Client: How does a small protein grip a site where exposed strand backbone and greasy side chains lie among charged loops? The target is a nucleotidyltransferase domain-containing protein from Aeromonas.

Target sequence: MPNIPEFACVFIDKLTLISPPPSAIWLMGSYANNRNNSNSDVDLLIFGSEAFLSALEPQVSKPHKIDCLVVFNDVDFRDPWQDKRGSLKEWQWRLESERVSKYKGTSFTEGNDEDGAYIVERTEHAILIWPPCPHR

Starting minibinder, 89 residues: NPDVQVFRFPGLTRRRRRLFRRLYFKYFLGGGGDDQPTEEDRNFQVADIPPDDRAFLAAVAAEKAEEYASQSAVVANFLRRALAALLAQ

The two are predicted to dock like this:
Amino acid sequence: MPNIPEFACVFIDKLTLISPPPSAIWLMGSYANNRNNSNSDVDLLIFGSEAFLSALEPQVSKPHKIDCLVVFNDVDFRDPWQDKRGSLKEWQWRLESERVSKYKGTSFTEGNDEDGAYIVERTEHAILIWPPCPHR
Amino acid sequence: NPDVQVFRFPGLTRRRRRLFRRLYFKYFLGGGGDDQPTEEDRNFQVADIPPDDRAFLAAVAAEKAEEYASQSAVVANFLRRALAALLAQ
């Protein structure tokens, strides 16, 4: 299990109590890829139904420092609290194992007048964090 | 690292690079990394971009979307979404 902040664990617990519940919660971004620092947002990709998505926004306030995207039809996603939507096809999202997925992740550097701004793109992984791994 | 690609946007002043960063936070839909938007970045509206900056950024977005389309769908699609928003003003 990746080490994520307690406030994010509390938030994830709230997500799992929505009716209907999500089917999966993936950790991605800097926390899943060992690039996190004290200023990093926790990036969550949540698989659910349209009913879960509709129930989430009125029941749960958007937390600070947690970015959530809800996949509502296995491919298309949106932010529950902002007008931000897209498709996992653009990320080249694919399962690598039952608990690990790969995708194209990015970061932005504002740069300077001489170098300009730039975007770095790299293959990253996401880690399934809910449902928890079965006991063995 | 062969899995790392860099996409450059030269010719932007500091003000325009900051506006471009805000467009990135709003319209980029790739997997997140080390992005740390401020509250000002989160509240950013495209309509607030001055017309000269909108025109310049739209030209950059259009050119680079075409240039980068064969290299990264997520980068090209970000640029196309940003272009559409800039032109809608």
């Amino acid at each position: 299990m990746p080490n994520i902040p307690e406030f994010a664990c509390v938030f994830i617990d709230k997500l799992t109590l929505i009716s209907p519940p999500p089917s999966a919660i993936w950790l991605m971004g800097s926390y899943a890829n060992n690039r996190n620092n004290s200023n990093s947002d926790v990036d969550l990709l949540i698989f659910g139904s349209e009913a879960f998505l509709s129930a989430l926004e009125p029941q749960v306030s958007k937390p600070h420092k947690i970015d959530c995207l809800v996949v509502f039809n296995d491919v298309d996603f949106r932010d529950p609290w902002q007008d931000k939507r897209g498709s996992l096809k653009e990320w080249q999202w694919r399962l690598e194992s039952e608990r690990v997925s790969k995708y194209k992740g990015t970061s932005f550097t504002e740069g300077n007048d001489e170098d300009g701004a730039y975007i770095v793109e790299r293959t990253e992984h996401a880690i399934l964090i809910w449902p928890p791994c079965p006991h063995r | 690292n062969p899995d790392v690609q860099v996409f450059r946007f030269p010719g932007l002043t500091r003000r325009r690079r900051r506006l471009f960063r805000r467009l990135y936070f709003k319209y980029f839909l790739g997997g997140g990394g080390d992005d740390q938007p401020t509250e000002e970045d989160r509240n950013f509206q495209v309509a607030d971009i001055p017309p000269d900056d909108r025109a310049f950024l739209a030209a950059v977005a259009a050119e680079k979307a075409e240039e980068y389309a064969s290299q990264s769908a997520v980068v090209a699609n970000f640029l196309r979404r940003a272009l559409a928003a800039l032109l809608a003003q």

Consultant: It has to replace water with suitable partners for each kind of group. Every structure and binding change here is a computer prediction, with nothing measured.

In the starting model, binder Q5, F7 and F9 pair backbones with target E121, I119 and A117. The binder's first helix lies against target F108, and its R17 reaches the target loop around D113. A binder loop then passes target K84 and W91, while the fourth helix meets target E90. Each round makes swaps in the working design, the best binder so far, and is compared with it.

Client: Round 1 swaps F to Y at position 9, D to N at 34 and D to I at 35. What happens?

Consultant: The prediction stays level, so the start remains the working design. Binder Y9 keeps the strand pairing and adds packing on target Y118. In the loop, N34 gives up the salt bridge to target R35 for contacts with target S107 and F108, and I35 also meets F108. Gains and losses may cancel.

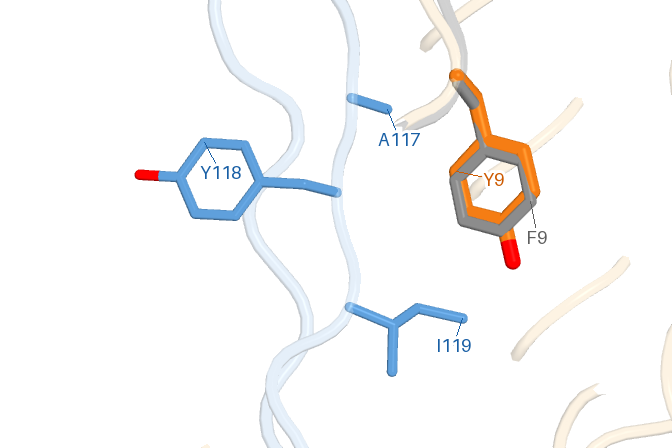
F to Y at position 9 beside target A117, Y118 and I119, with the old side chain gray, the new one orange and target residues blue. Dashes in these pictures mark polar contacts in a single prediction; only those that persist from model to model count as bonds in the text.

Client: Round 2 tries Y to E at position 24 and D to S at 34.

Consultant: The modelled interface holds steady, and neither swap is kept. Binder E24 still touches target F108 but loses tyrosine's hydrogen bond to target T106 and packing on I119. S34 has no stable partner. Those contacts appear dispensable here.

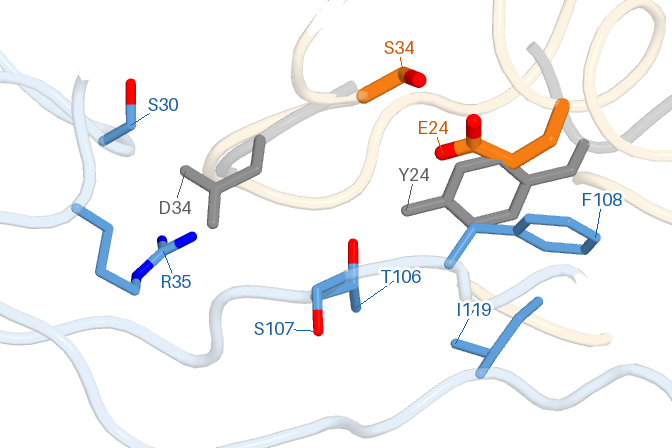
Y to E at position 24 and D to S at 34, near target R35, T106, F108 and I119.

Client: And round 3, G to A at position 30 with N to S at 77?

Consultant: It ties in the prediction and is dropped. Binder residue 30 only grazes the target either way. The shorter S77 loses asparagine's hydrogen bond to target E90, at no evident cost.

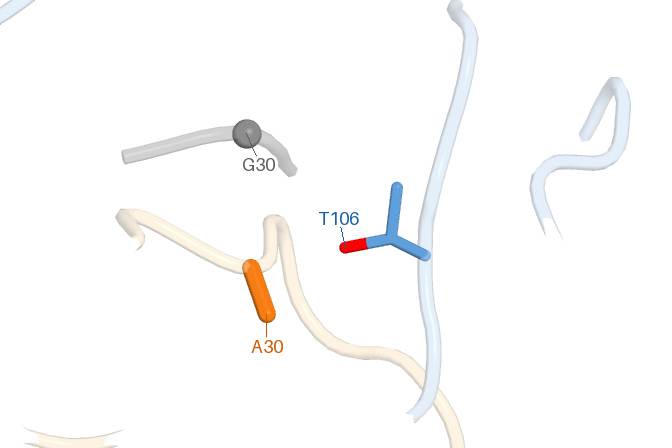
G to A at position 30 near target T106, with the old binder overlaid on the new pose.

Client: Round 4 has P to A at position 10, R to L at 18 and Q to F at 71.

Consultant: These are computed to be neutral, and none carries forward. Binder positions 10 and 71 are peripheral before and after. Position 18 loses a backbone hydrogen bond to target E110, and its leucine scarcely reaches that residue.

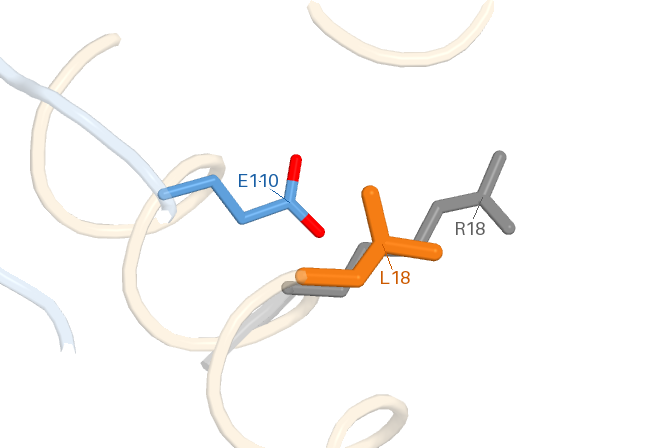
R to L at position 18 beside target E110.

Client: What about round 5, F to R at position 20 and L to V at 29?

Consultant: The modelled interface deteriorates, so both are discarded. Binder R20 trades packing on target F108 for a salt bridge with target E110, while binder R17 loses part of its hold on that loop. V29 actually adds packing on target L69 and F77. I suspect an exposed charge pair poorly replaces nonpolar cover on F108, but the swaps aren't separated.

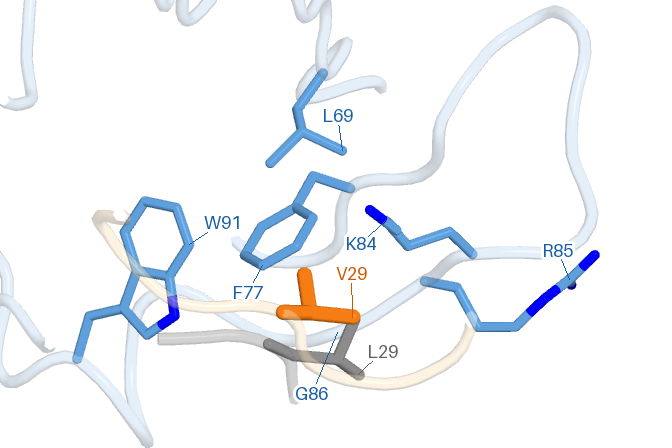
L to V at position 29 among target L69, F77, K84, R85 and W91.

Client: Round 6 brings G to K at position 30 and F to L at 78.

Consultant: The prediction barely moves, leaving the working design unchanged. Binder K30 gains a salt bridge with target D67, but L78 loses phenylalanine's contact with target I119. The backbone bond from binder L29 to target W91 also goes.

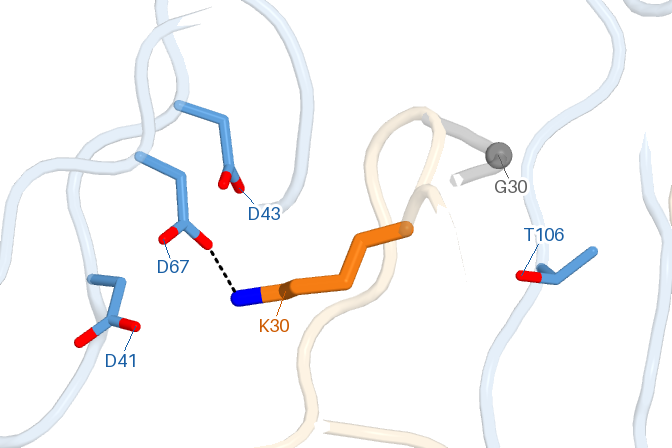
G to K at position 30 near target D41, D43 and D67, with the old binder overlaid on the new pose.

Client: Round 7 combines R to K at position 17, F to Y at 20 and Y to F at 24.

Consultant: That comes out behind in the prediction and is set aside. Binder K17 keeps the salt bridge to target D113 and bonds to the loop's backbone, while Y20 still packs on target F108. F24 lacks the hydroxyl that bonded to target T106, though round 2 tolerated losing that bond. The contacts offer no clear explanation.

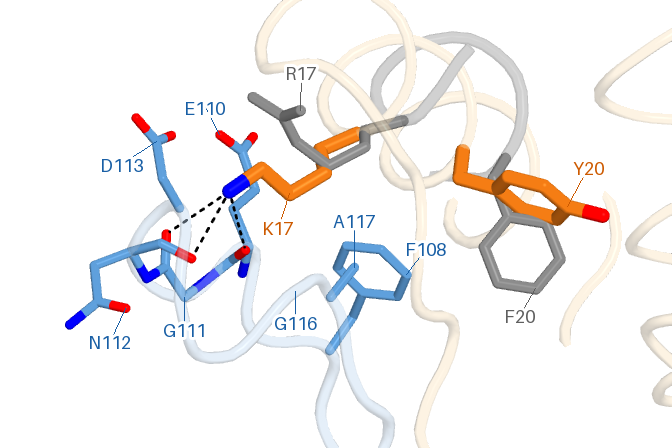
R to K at position 17 and F to Y at 20, near target F108, E110 and D113.

Client: In round 8, it is L to M at position 29 and R to K at 81.

Consultant: The computed result is a draw, so neither stays. Flexible binder M29 adds target F77 to leucine's contacts with target K84, R85 and W91. K81 loses only a faint touch on target E90.

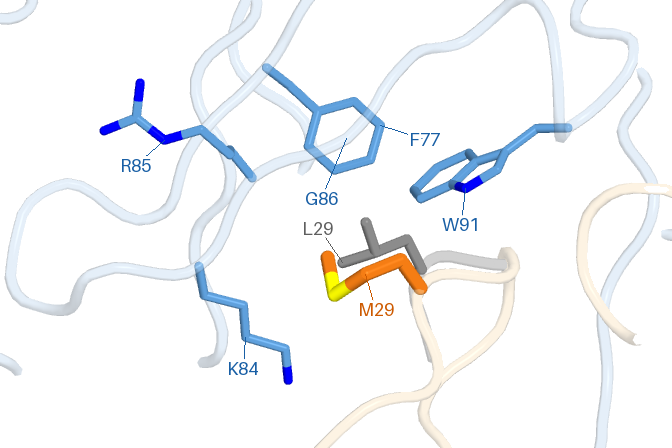
L to M at position 29 beside target F77, K84, R85 and W91.

Client: How does round 9 fare, with R to A at position 18 and F to V at 20?

Consultant: About the same in the prediction, and it isn't adopted. Binder A18 keeps the bond to target E110, which uses the backbone. V20 still packs on target F108, suggesting that a small nonpolar group can stand in for the ring.

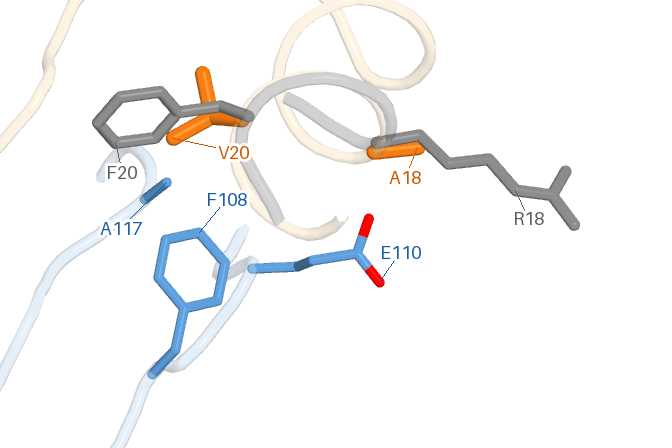
R to A at position 18 and F to V at 20, near target F108, E110 and A117.

Client: Round 10 takes L to N at position 29 and D to G at 34.

Consultant: The modelled interface neither improves nor deteriorates, and the start stays. Binder N29 exchanges packing for a hydrogen bond to the backbone of target R85, keeping its own backbone bond to target W91. G34 loses the salt bridge to target R35, which again looks optional.

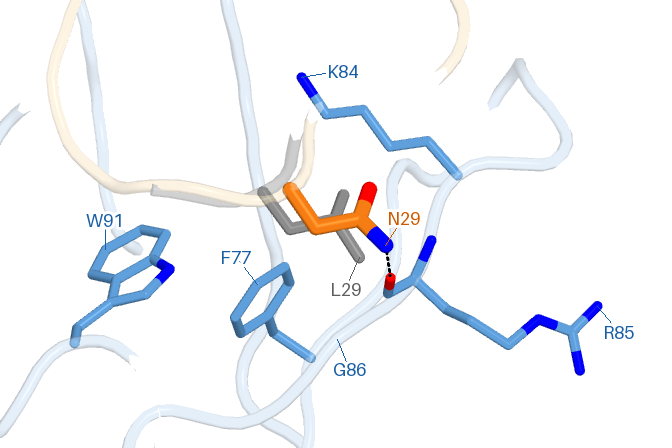
L to N at position 29 beside target K84, R85 and W91.

Client: Round 11 is R to Y at position 17, F to Y at 20 and L to F at 29.

Consultant: This set is computed to be unfavorable and is dropped. Binder Y17 packs around target F108 and E110 but loses arginine's hydrogen bond to the loop and salt bridge with target D113. Y20 hardly reaches F108, while F29 keeps leucine's contacts. Losing the positive charge beside an acidic loop plausibly hurts. However, round 7 kept that charge and shared Y20, so that tyrosine is also suspect.

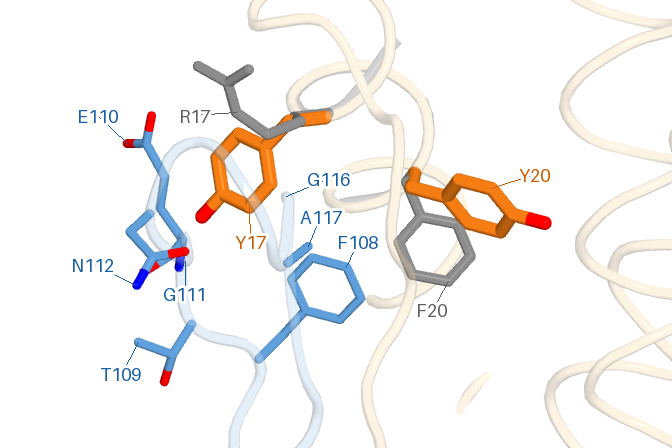
R to Y at position 17 and F to Y at 20, near target F108, T109, E110 and A117.

Client: Round 12 has F to L at position 20, A to L at 61 and V to L at 74.

Consultant: The modelled interface improves, and this becomes the working design. Binder L20 preserves packing on target F108, and L61 makes no steady target contact. L74 now brushes target W91, K104 and T106 as well as E90 and E121. Hydrogen bonds appear from binder Q5 to target E121 and from binder D35 to the backbone of target F108. A snugger nonpolar fit may help, but no swap can be credited alone.

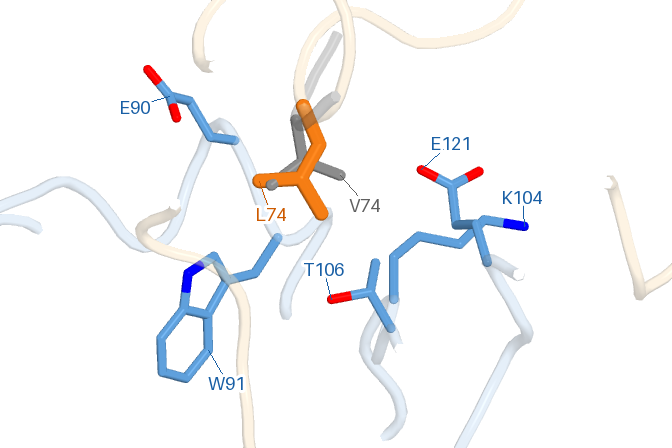
V to L at position 74 among target E90, W91, K104, T106 and E121.

Client: Round 13 tries V to I at position 4, R to K at 14 and Y to T at 24.

Consultant: It draws level with the new working design in the prediction and isn't kept. Binder positions 4 and 14 remain marginal. T24 touches target F108 but lets go of target T106 and I119, much as glutamate did.

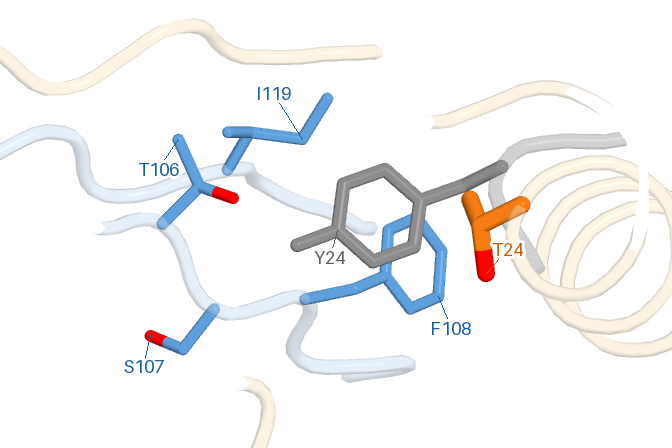
Y to T at position 24 beside target T106, F108 and I119.

Client: And round 14, V to L at position 4 with G to M at 33?

Consultant: No real change is computed, so both are left out. Binder L4 packs on target V120, which valine only skimmed. M33, despite its length, merely brushes target D43 and T106, as glycine did.

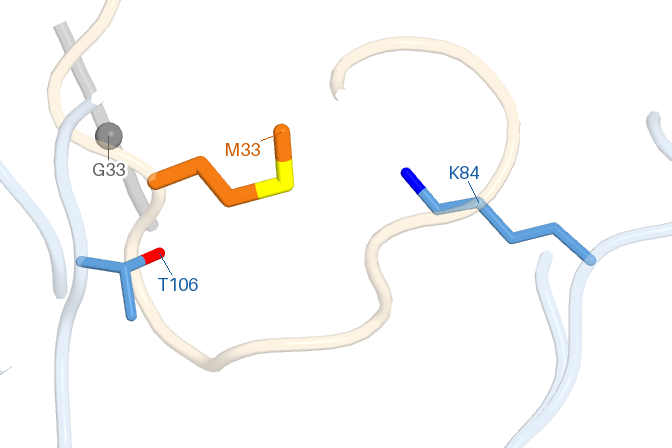
G to M at position 33 near target K84 and T106.

Client: Round 15 swaps F to L at position 9, F to S at 28 and Q to D at 36.

Consultant: The prediction is again even, and the working design stands. Binder L9 preserves the strand pairing and packing on target A117 and I119. S28 gives up packing on target T106 and I119 but gains a backbone bond to target K84. D36 stays peripheral.

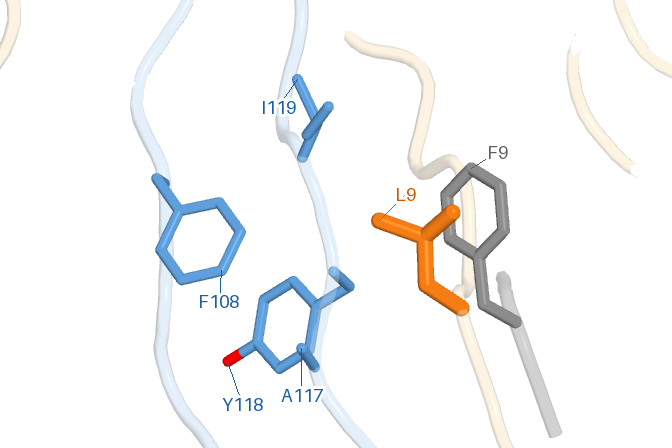
F to L at position 9 beside target F108, A117, Y118 and I119.

Client: Round 16 pairs F to L at position 28 with A to V at 73.

Consultant: It comes out ahead in the prediction, and both join the working design. Binder L28 keeps target T106 but releases I119. V73 packs on target E90, where alanine had no steady contact. Binder Y24 also gains packing on target T106 and S107 and a bond to T106's backbone. The smaller leucine may let that tyrosine settle, though valine could equally explain the gain.

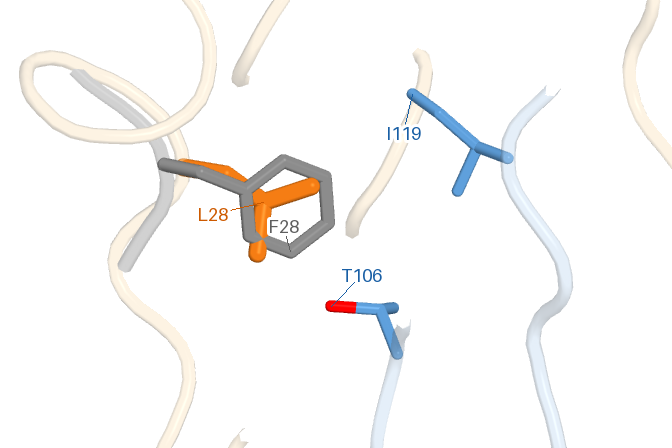
F to L at position 28 near target T106 and I119.

Client: Round 17 has L to T at position 29 and Q to D at 36.

Consultant: Together they are computed to be neutral, and neither is retained. Binder T29 adds packing on target F77 and R85, while D36 puts a negative charge near target D41. Repulsion may offset the extra contact.

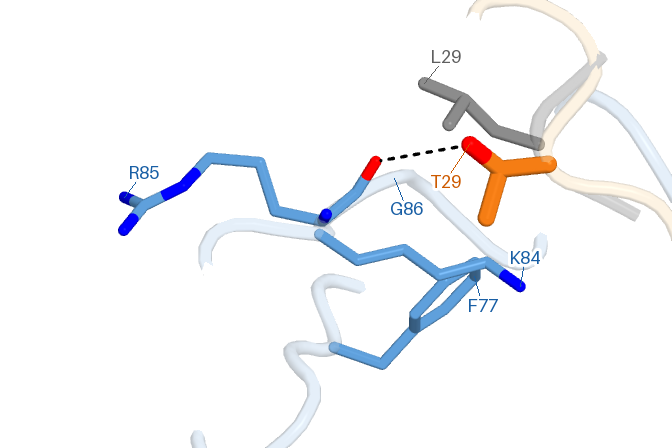
L to T at position 29 beside target F77, K84 and R85.

Client: Which design is best overall?

Consultant: The one from round 16, which comes out ahead of the start with a confidently predicted interface. It carries L20, L28, L61, V73 and L74.

Final sequence: NPDVQVFRFPGLTRRRRRLLRRLYFKYLLGGGGDDQPTEEDRNFQVADIPPDDRAFLAAVLAEKAEEYASQSVLVANFLRRALAALLAQ

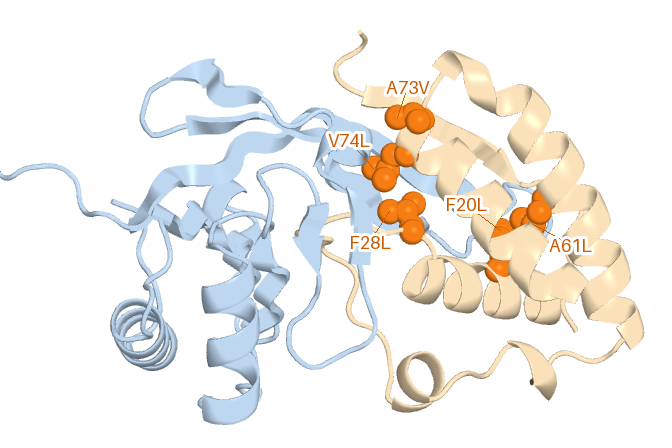
The final complex, with the target pale blue, the binder pale orange and side chains differing from the start as orange spheres.

Client: So what does this target want from a binder?

Consultant: The predictions favor keeping the strand pairing of binder positions 5, 7 and 9 along target A117 to E121, with F, Y or L at 9. They favor R at binder 17 against the acidic loop, and nonpolar L, F or V at 20 against target F108. Avoid R or Y at 20 and be wary of replacing R17, remembering that those swaps always came with others.

The favored design also has leucine at binder 28 on target T106, and aliphatic residues at 73 and 74 by target E90. Binder Y24 makes broad contact yet tolerates replacement, and position 29 accepts varied side chains while its backbone bonds to target W91. Extra salt bridges at the edges bring no evident predicted gain; both advances come with modest changes in nonpolar size and shape.